The target is an RHS repeat protein from Lysinibacillus sphaericus.

Target sequence: MTKFSYDANGNEKSETDPNNVVKSRGYDAHDRLESVSIGNGVKAIKSSYGFDKQGNVTSRTNPLGYVTSFKYNALNAVERETDPLGKYLYYEYDGETNVTLIESGDGTNKSSVSFTYDHKNNEKSKSVLYRTTTGFNHN

Starting binder sequence: MSNIKLTEEERKDVEEIIDILADILKRLSRISQRVIKEGDEEAGEIYEEVIDAVFETLEDTFELAKL

The predicted pose of the binder on its target:
């Protein structure tokens, strides 16, 4: 009942359900999933993805055209997410992959929660920084 | 400069709420990072929006209690 098709590299290209709703997939030159479309013709709902040279997802564009971007640290963990309005989430980690900072900001103000860990990776403390001004630093 | 004096019980409740919200952020962030790596657009947007809402709640709770 559900029908499938594939591109020349064997990647799933389309899927048609019993109600004739088509889900289509686009792939980049490295065979990574780059877009997904649901529906037929010009009314199809499409999402798309960008990649860096290491293959990390660096952007996600939703069907309304809003872009969320992502940056990664040297361990390939998400370091920063920035939403379509410019609001961001920022993360730091220790060498044991424990999160040590989660920060939310918008370029004007930021807030964060911080964590420390003992030598057994048990959480030792929490700290909250509330609504600090991002652009105002003392000299 | 707050003139509101919380009772001992109320201050304890506020501290526990802040602690819980910070832990929720840590848990949601871990899940959100996995969802981002899997490329699930719909789930990724939901988790990111929930994290933002929890941060707003944390900020409001901290502002009201102002330690």
């Amino acid at each position: 009942m559900t029908k499938f098709s594939y591109d020349a590299n064997g990647n799933e290209k389309s899927e048609t359900d019993p109600n004739n709703v088509v889900k289509s997939r686009g792939y980049d030159a490295h065979d990574r999933l780059e877009s997904v479309s649901i529906g037929n013709g010009v009314k199809a709902i499409k999402s798309s993805y960008g990649f860096d040279k290491q293959g990390n997802v660096t952007s996600r564009t939703n069907p309304l055209g809003y872009v969320t971007s992502f940056k990664y640290n040297a361990l390939n963990a998400v370091e920063r997410e920035t939403d379509p309005l410019g609001k961001y989430l920022y993360y730091e980690y220790d060498g044991e992959t424990n999160v040590t900072l989660i920060e939310s900001g918008d370029g004007t103000n930021k807030s964060s929660v911080s964590f420390t860990y003992d030598h057994k990776n048990n959480e030792k403390s929490k700290s909250v920084l509330y609504r600090t001004t991002t652009g105002f630093n003392h000299n | 400069m707050s003139n509101i004096k919380l009772t001992e019980e109320e201050r304890k409740d506020v501290e526990e709420i802040i602690d819980i919200l910070a832990d929720i952020l840590k848990r949601l962030s871990r899940i959100s990072q996995r969802v981002i790596k899997e490329g699930d657009e719909e789930a990724g947007e939901i988790y990111e929006e929930v994290i933002d809402a929890v941060f707003e709640t944390l900020e409001d709770t901290f502002e009201l209690a102002k330690l």

Every structure and binding outcome here is a computed prediction, and none comes from an experiment.

The first variant mutates the binder from E to Y at position 56, where the glutamate only grazes the target's K87. This is expected to leave the complex about as stable as before. The tyrosine also just brushes K87, so the starting design remains the reference.

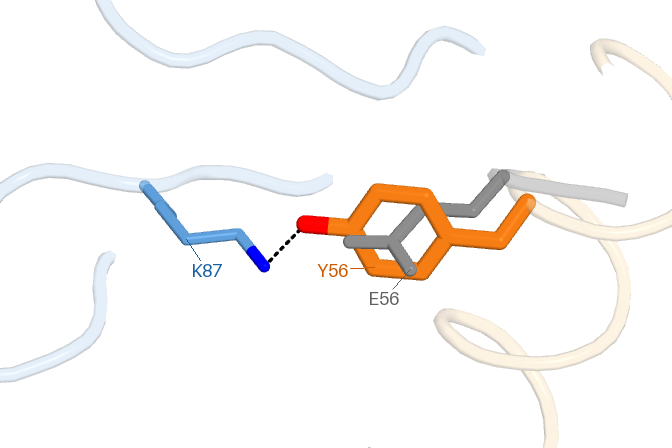
E to Y at 56 beside target K87, with the old side chain gray, the new one orange and target residues blue. Only one of the repeated predictions is pictured each time, with dashes for its possible hydrogen bonds; the text goes by what most predictions agree on, which may be fewer bonds.

Next come D to T at position 23, E to L at 41, E to K at 45 and D to N at 52. On the target, D23 sits near the like-charged E123, E41 meets S47, Y49 and R60, E45 touches N62, and D52 skims K87 and L89. Predicted engagement persists essentially unchanged. T23 and N52 hydrogen-bond to the target's K126 and S104, L41 lies against Y49 and V57, and K45 meets R60. Gains and losses may cancel, and the reference stays.

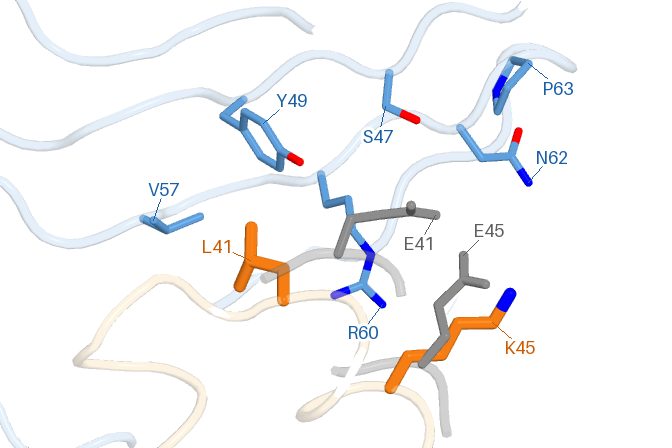
E to L at 41 and E to K at 45, with target Y49, V57, R60 and N62.

Another variant combines E to Q at position 41, where the glutamate hydrogen-bonds to the target's S47, with L to S at 58, where the leucine grazes V113. The model suggests lower affinity. It finds no dependable binding arrangement, so contacts cannot explain the loss.

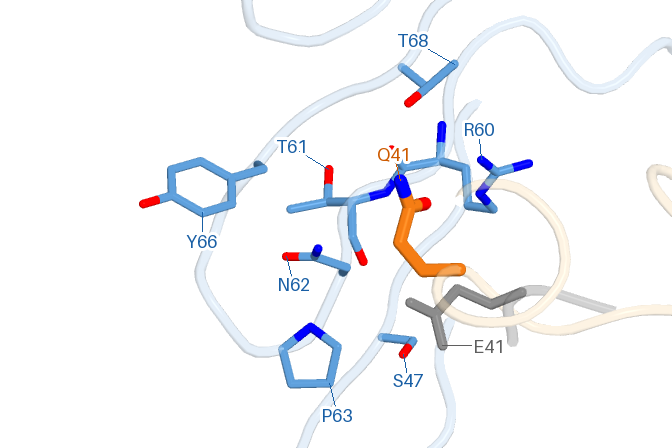
E to Q at 41, overlaid on the earlier pose, near target S47, R60 and N62.

S to F at position 29 comes with T to I at 61. The serine rests against the target's Y91, while the threonine has no lasting partner. The pair is expected to weaken binding. The binder's placement becomes uncertain; crowding by the phenylalanine is one guess.

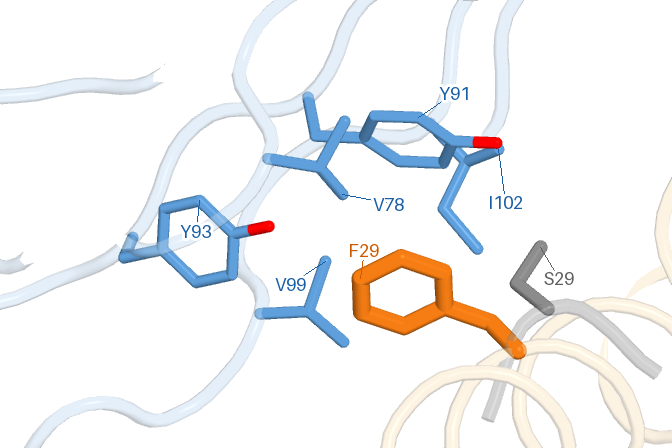
S to F at 29, with target Y91, Y93 and I102.

Now take A to Q at position 22 and E to Y at 48. The alanine nestles against the target's V113, F115 and K126, and the glutamate forms a salt bridge with R60 close to the acidic E81. Together they seem to hurt predicted binding. No reliable pose emerges, though polar glutamine may suit that greasy patch poorly.

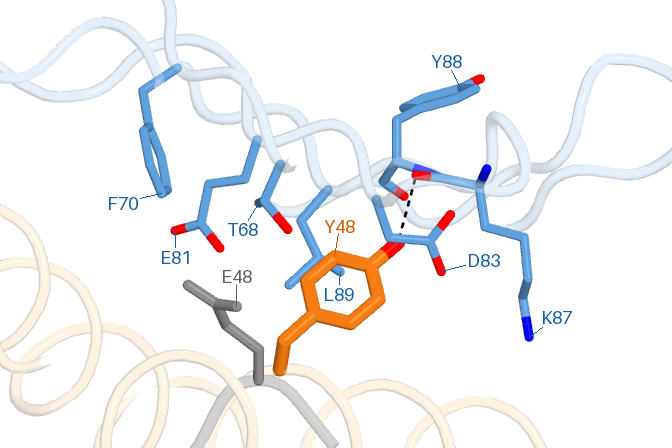
E to Y at 48, with target E81, D83 and L89.

F to V at position 62 shrinks a side chain that leans on the target's Y130. If the binder takes this on, its predicted engagement is enhanced, making a new reference. Valine still touches Y130. Perhaps the smaller group fits more comfortably, but the contacts do not say.

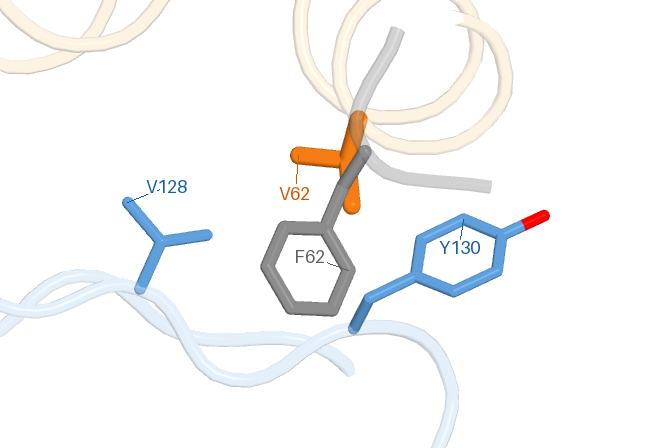
F to V at 62, with target V128 and Y130.

I to L at position 46, which has no regular target contact, is paired with D to N at 52, which skims the target's L89. The pair is expected to strengthen the complex and becomes the reference. L46 stays off the interface, N52 brushes the target's K87, L89 and S104, and binder E45 gains a hydrogen bond to target N62. Leucine's preference for helices may help, though neither mutation is isolated.

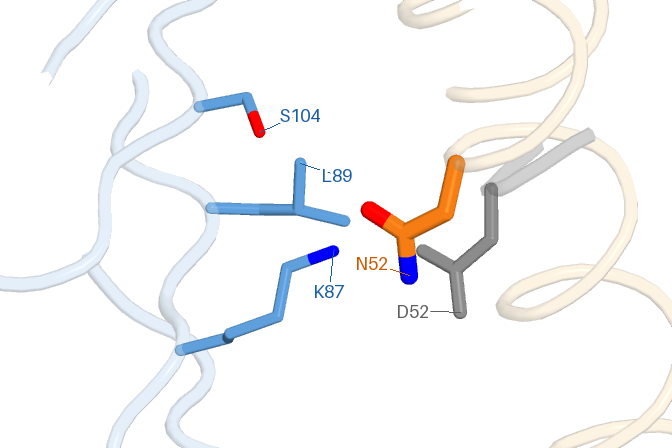
D to N at 52, with target K87, L89 and S104.

The next mutations are I to V at position 36, which touches the target's F70 and E81, and L to R at 58, which touches V128. Predicted engagement wanes sharply. V36 keeps F70 but loses E81, and R58 lies across the target's V113 and V128. Putting a charge on valines is plausibly costly, and the shorter residue at 36 may add to the damage.

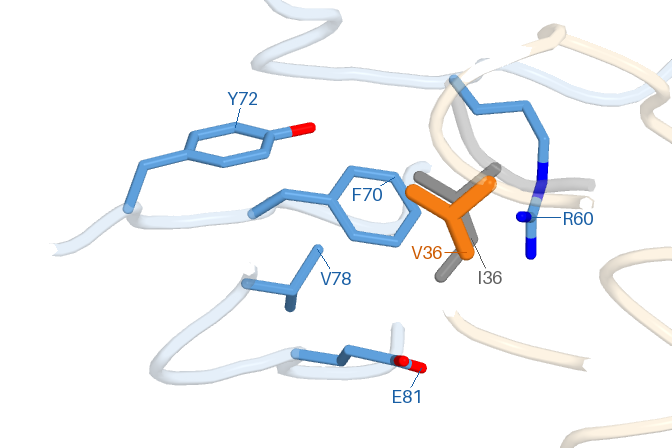
I to V at 36, with target F70, V78 and E81.

S to H at position 29 accompanies Q to Y at 33. The serine adjoins the target's Y91, and the glutamine touches V78 and hydrogen-bonds to Y93. The model suggests that affinity falls. H29 takes over the Y93 bond and reaches the target's V99 and I102, while Y33 lies against A77 and V78. Despite the added contact, these rings may be too bulky here.

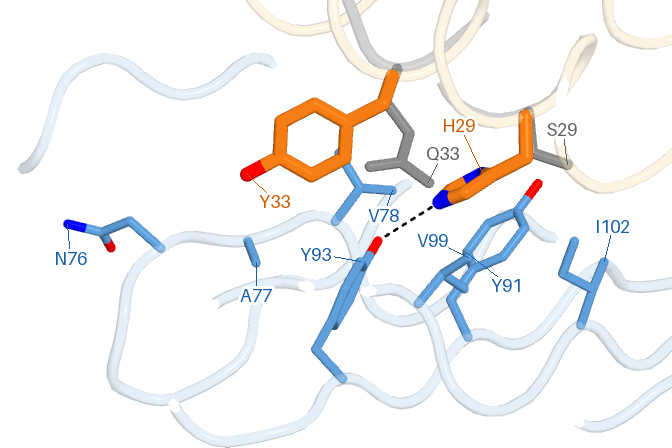
Q to Y at 33 and S to H at 29, with target V78, Y91, Y93 and I102.

D to K at position 40 reverses the charge of a loop residue that grazes the target's Y49. It is expected to weaken binding. The lysine finds no lasting partner, and binder E41 loses side-chain contact with the target's Y49 and N62, suggesting a disturbed loop.

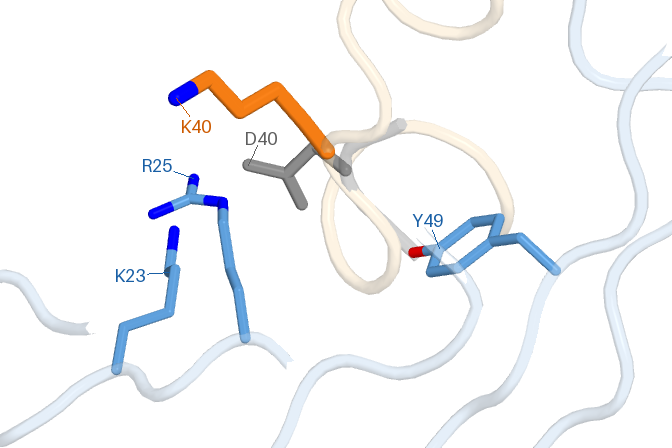
D to K at 40, with target K23, R25 and Y49.

E to I at position 41 replaces a glutamate that hydrogen-bonds to the target's S47 and touches Y49, R60 and N62. This seems to help predicted binding, and it becomes the reference. Isoleucine settles among the target's Y49, V57, R60 and F70. Covering that largely nonpolar patch probably outweighs the lost hydrogen bonds, although the earlier leucine brought no net gain in its four-mutation variant.

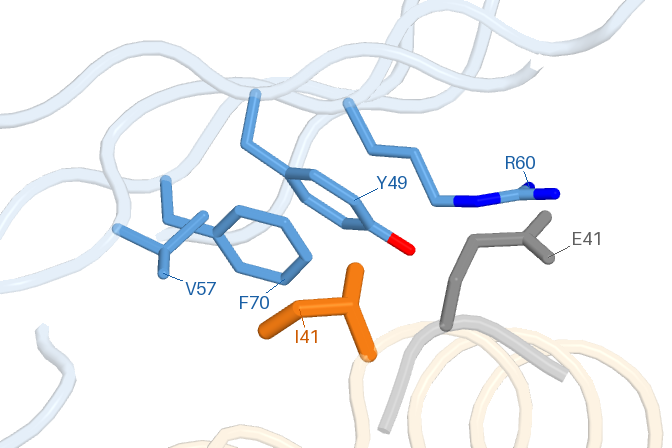
E to I at 41, the old binder overlaid on the new pose, with target Y49, V57, R60 and F70.

S to A at position 29, beside the target's Y91, is joined by E to R at 48, which touches L89 near the acidic E81 and D83. With both, modelled engagement is enhanced, and both carry forward. A29 adds contact with the target's I102, and R48 forms a salt bridge with E81. Turning repulsion into attraction is an appealing explanation, but the small, helix-friendly alanine may contribute too.

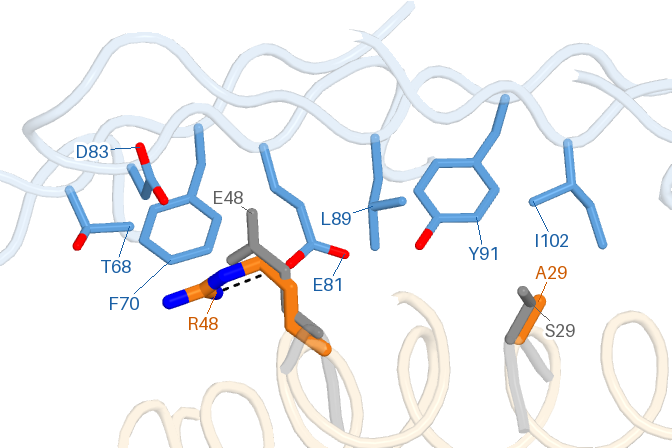
E to R at 48 and S to A at 29, with target E81, D83, Y91 and I102.

K to R at position 66 swaps a lysine that touches and hydrogen-bonds to the target's Y130. The complex is expected to be about as strong as before. Arginine does the same job, and the reference stands.

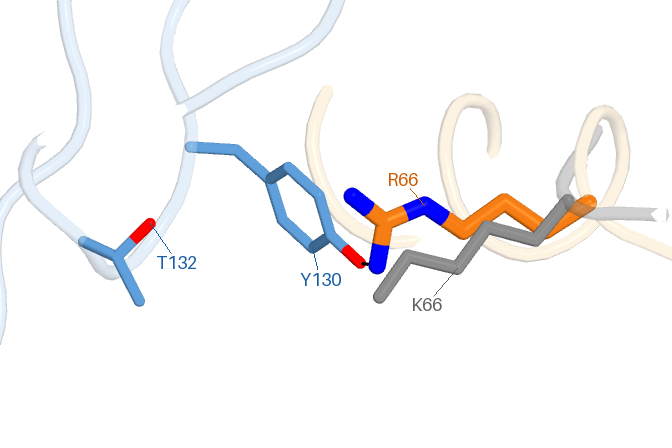
K to R at 66, with target Y130 and T132.

E to D at position 59 shortens a side chain hydrogen-bonded to the target's S111. Predicted engagement holds steady. Aspartate keeps the bond, so the extra length seems dispensable, but the mutation is not retained.

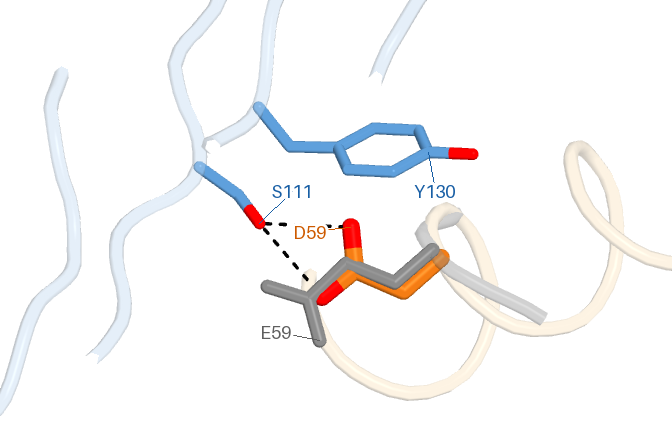
E to D at 59, with target S111 and Y130.

R to A at position 27, which has no regular target partner, comes with I to M at 41, in the target's patch of Y49, V57, R60 and F70. The model leaves affinity about where it was, and the reference is kept. Methionine meets the same residues, suggesting the patch accepts more than one hydrophobic shape.

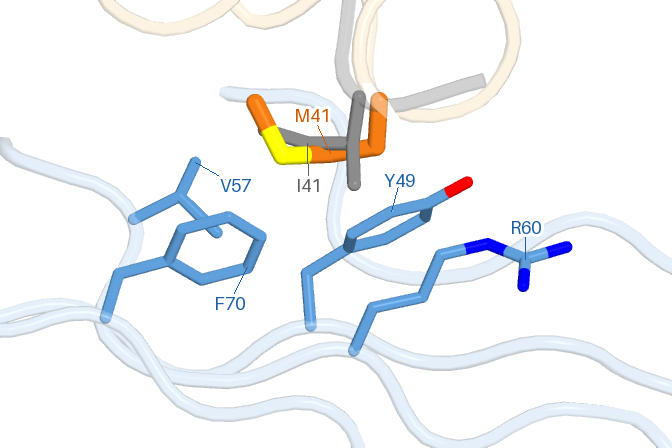
I to M at 41, with target Y49, V57, R60 and F70.

K to I at position 37 removes a lysine that touches the target's Y72 and hydrogen-bonds to N56 and the N76 backbone. It is expected to leave binding as is. Isoleucine rests on Y72 and V78, perhaps trading polar bonds evenly for nonpolar contact. The lysine stays.

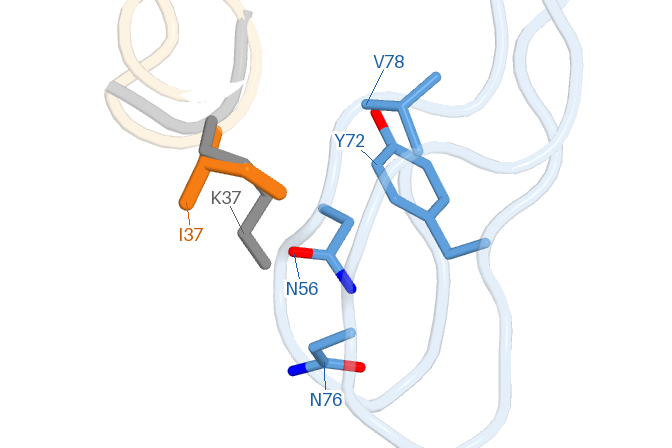
K to I at 37, with target N56, Y72, N76 and V78.

I to Q at position 36, against the target's F70, V78 and E81, is combined with E to D at 59, which bonds to S111. This seems to hurt predicted binding. Q36 hydrogen-bonds to the target's Y72 but gives up F70 and E81, while D59 keeps its bond. Since D59 alone was neutral, losing the isoleucine's hydrophobic contact is the likelier cause.

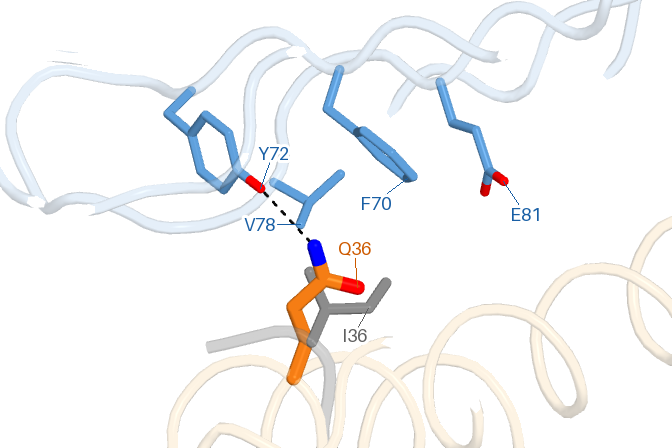
I to Q at 36, with target F70, Y72, V78 and E81.

Another variant brings A to I at position 22, R to A at 27, Q to I at 33 and G to A at 44. On the target, A22 touches V113 and K126, and Q33 meets V78, Y91 and Y93; positions 27 and 44 have no regular partners. With all four, predicted engagement is enhanced, making this the reference. I22 extends to the target's F115 and V128, and I33 replaces hydrogen bonds with nonpolar contact on the same three residues. Fuller hydrophobic coverage may explain the gain, and alanine at 44 could steady the helix, but the credit cannot be divided.

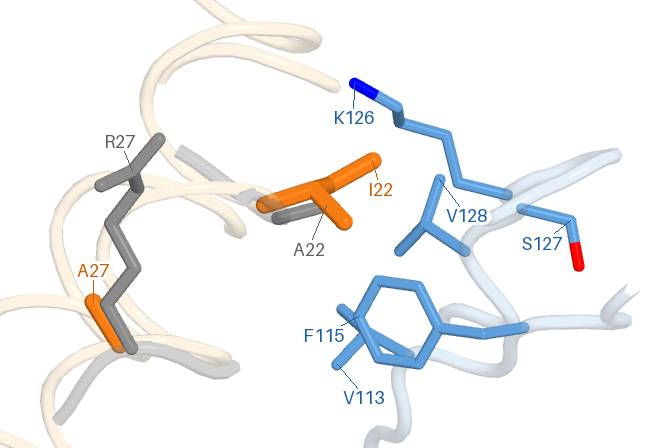
A to I at 22 and R to A at 27, with target V113, F115, K126 and V128.

That variant is the best overall, predicted to bind far better than the starting design.

Final binder sequence: MSNIKLTEEERKDVEEIIDILIDILKALARISIRVIKEGDIEAAELYREVINAVFETLEDTVELAKL

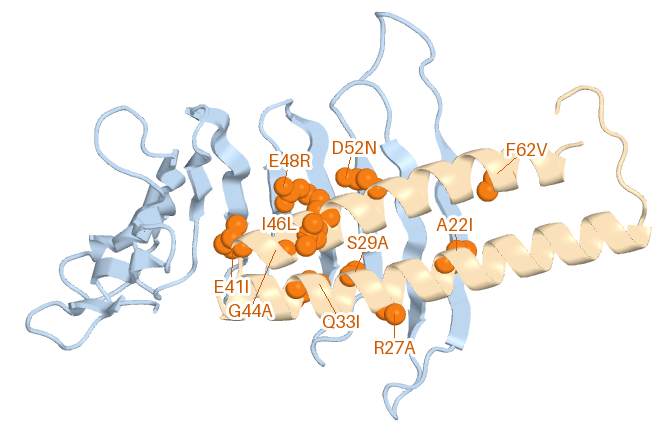
The final complex, target pale blue and binder pale orange, with side chains that differ from the start as orange spheres.

The predictions favor two helices laying aliphatic side chains across the target's strands. Isoleucine suits binder position 22 over the target's V113 and F115, 33 over V78, Y91 and Y93, and 36 over F70 and Y72. Position 41 takes isoleucine or methionine against Y49, V57 and F70. The best design also keeps L58 on the target's V128 and F55 on I102 and V113, with a small alanine at 29 and valine at 62.

Around this core, the model favors complementary charges: binder R48 with target E81, K26 with E123, and D19 with K126. The mutations tried at 37, 56, 59 and 66 make little predicted difference. It disfavors lysine at 40, and variants carrying rings at 29, polar residues at 22 or 58, or valine or glutamine at 36, though these latter lessons come from paired mutations and are less certain.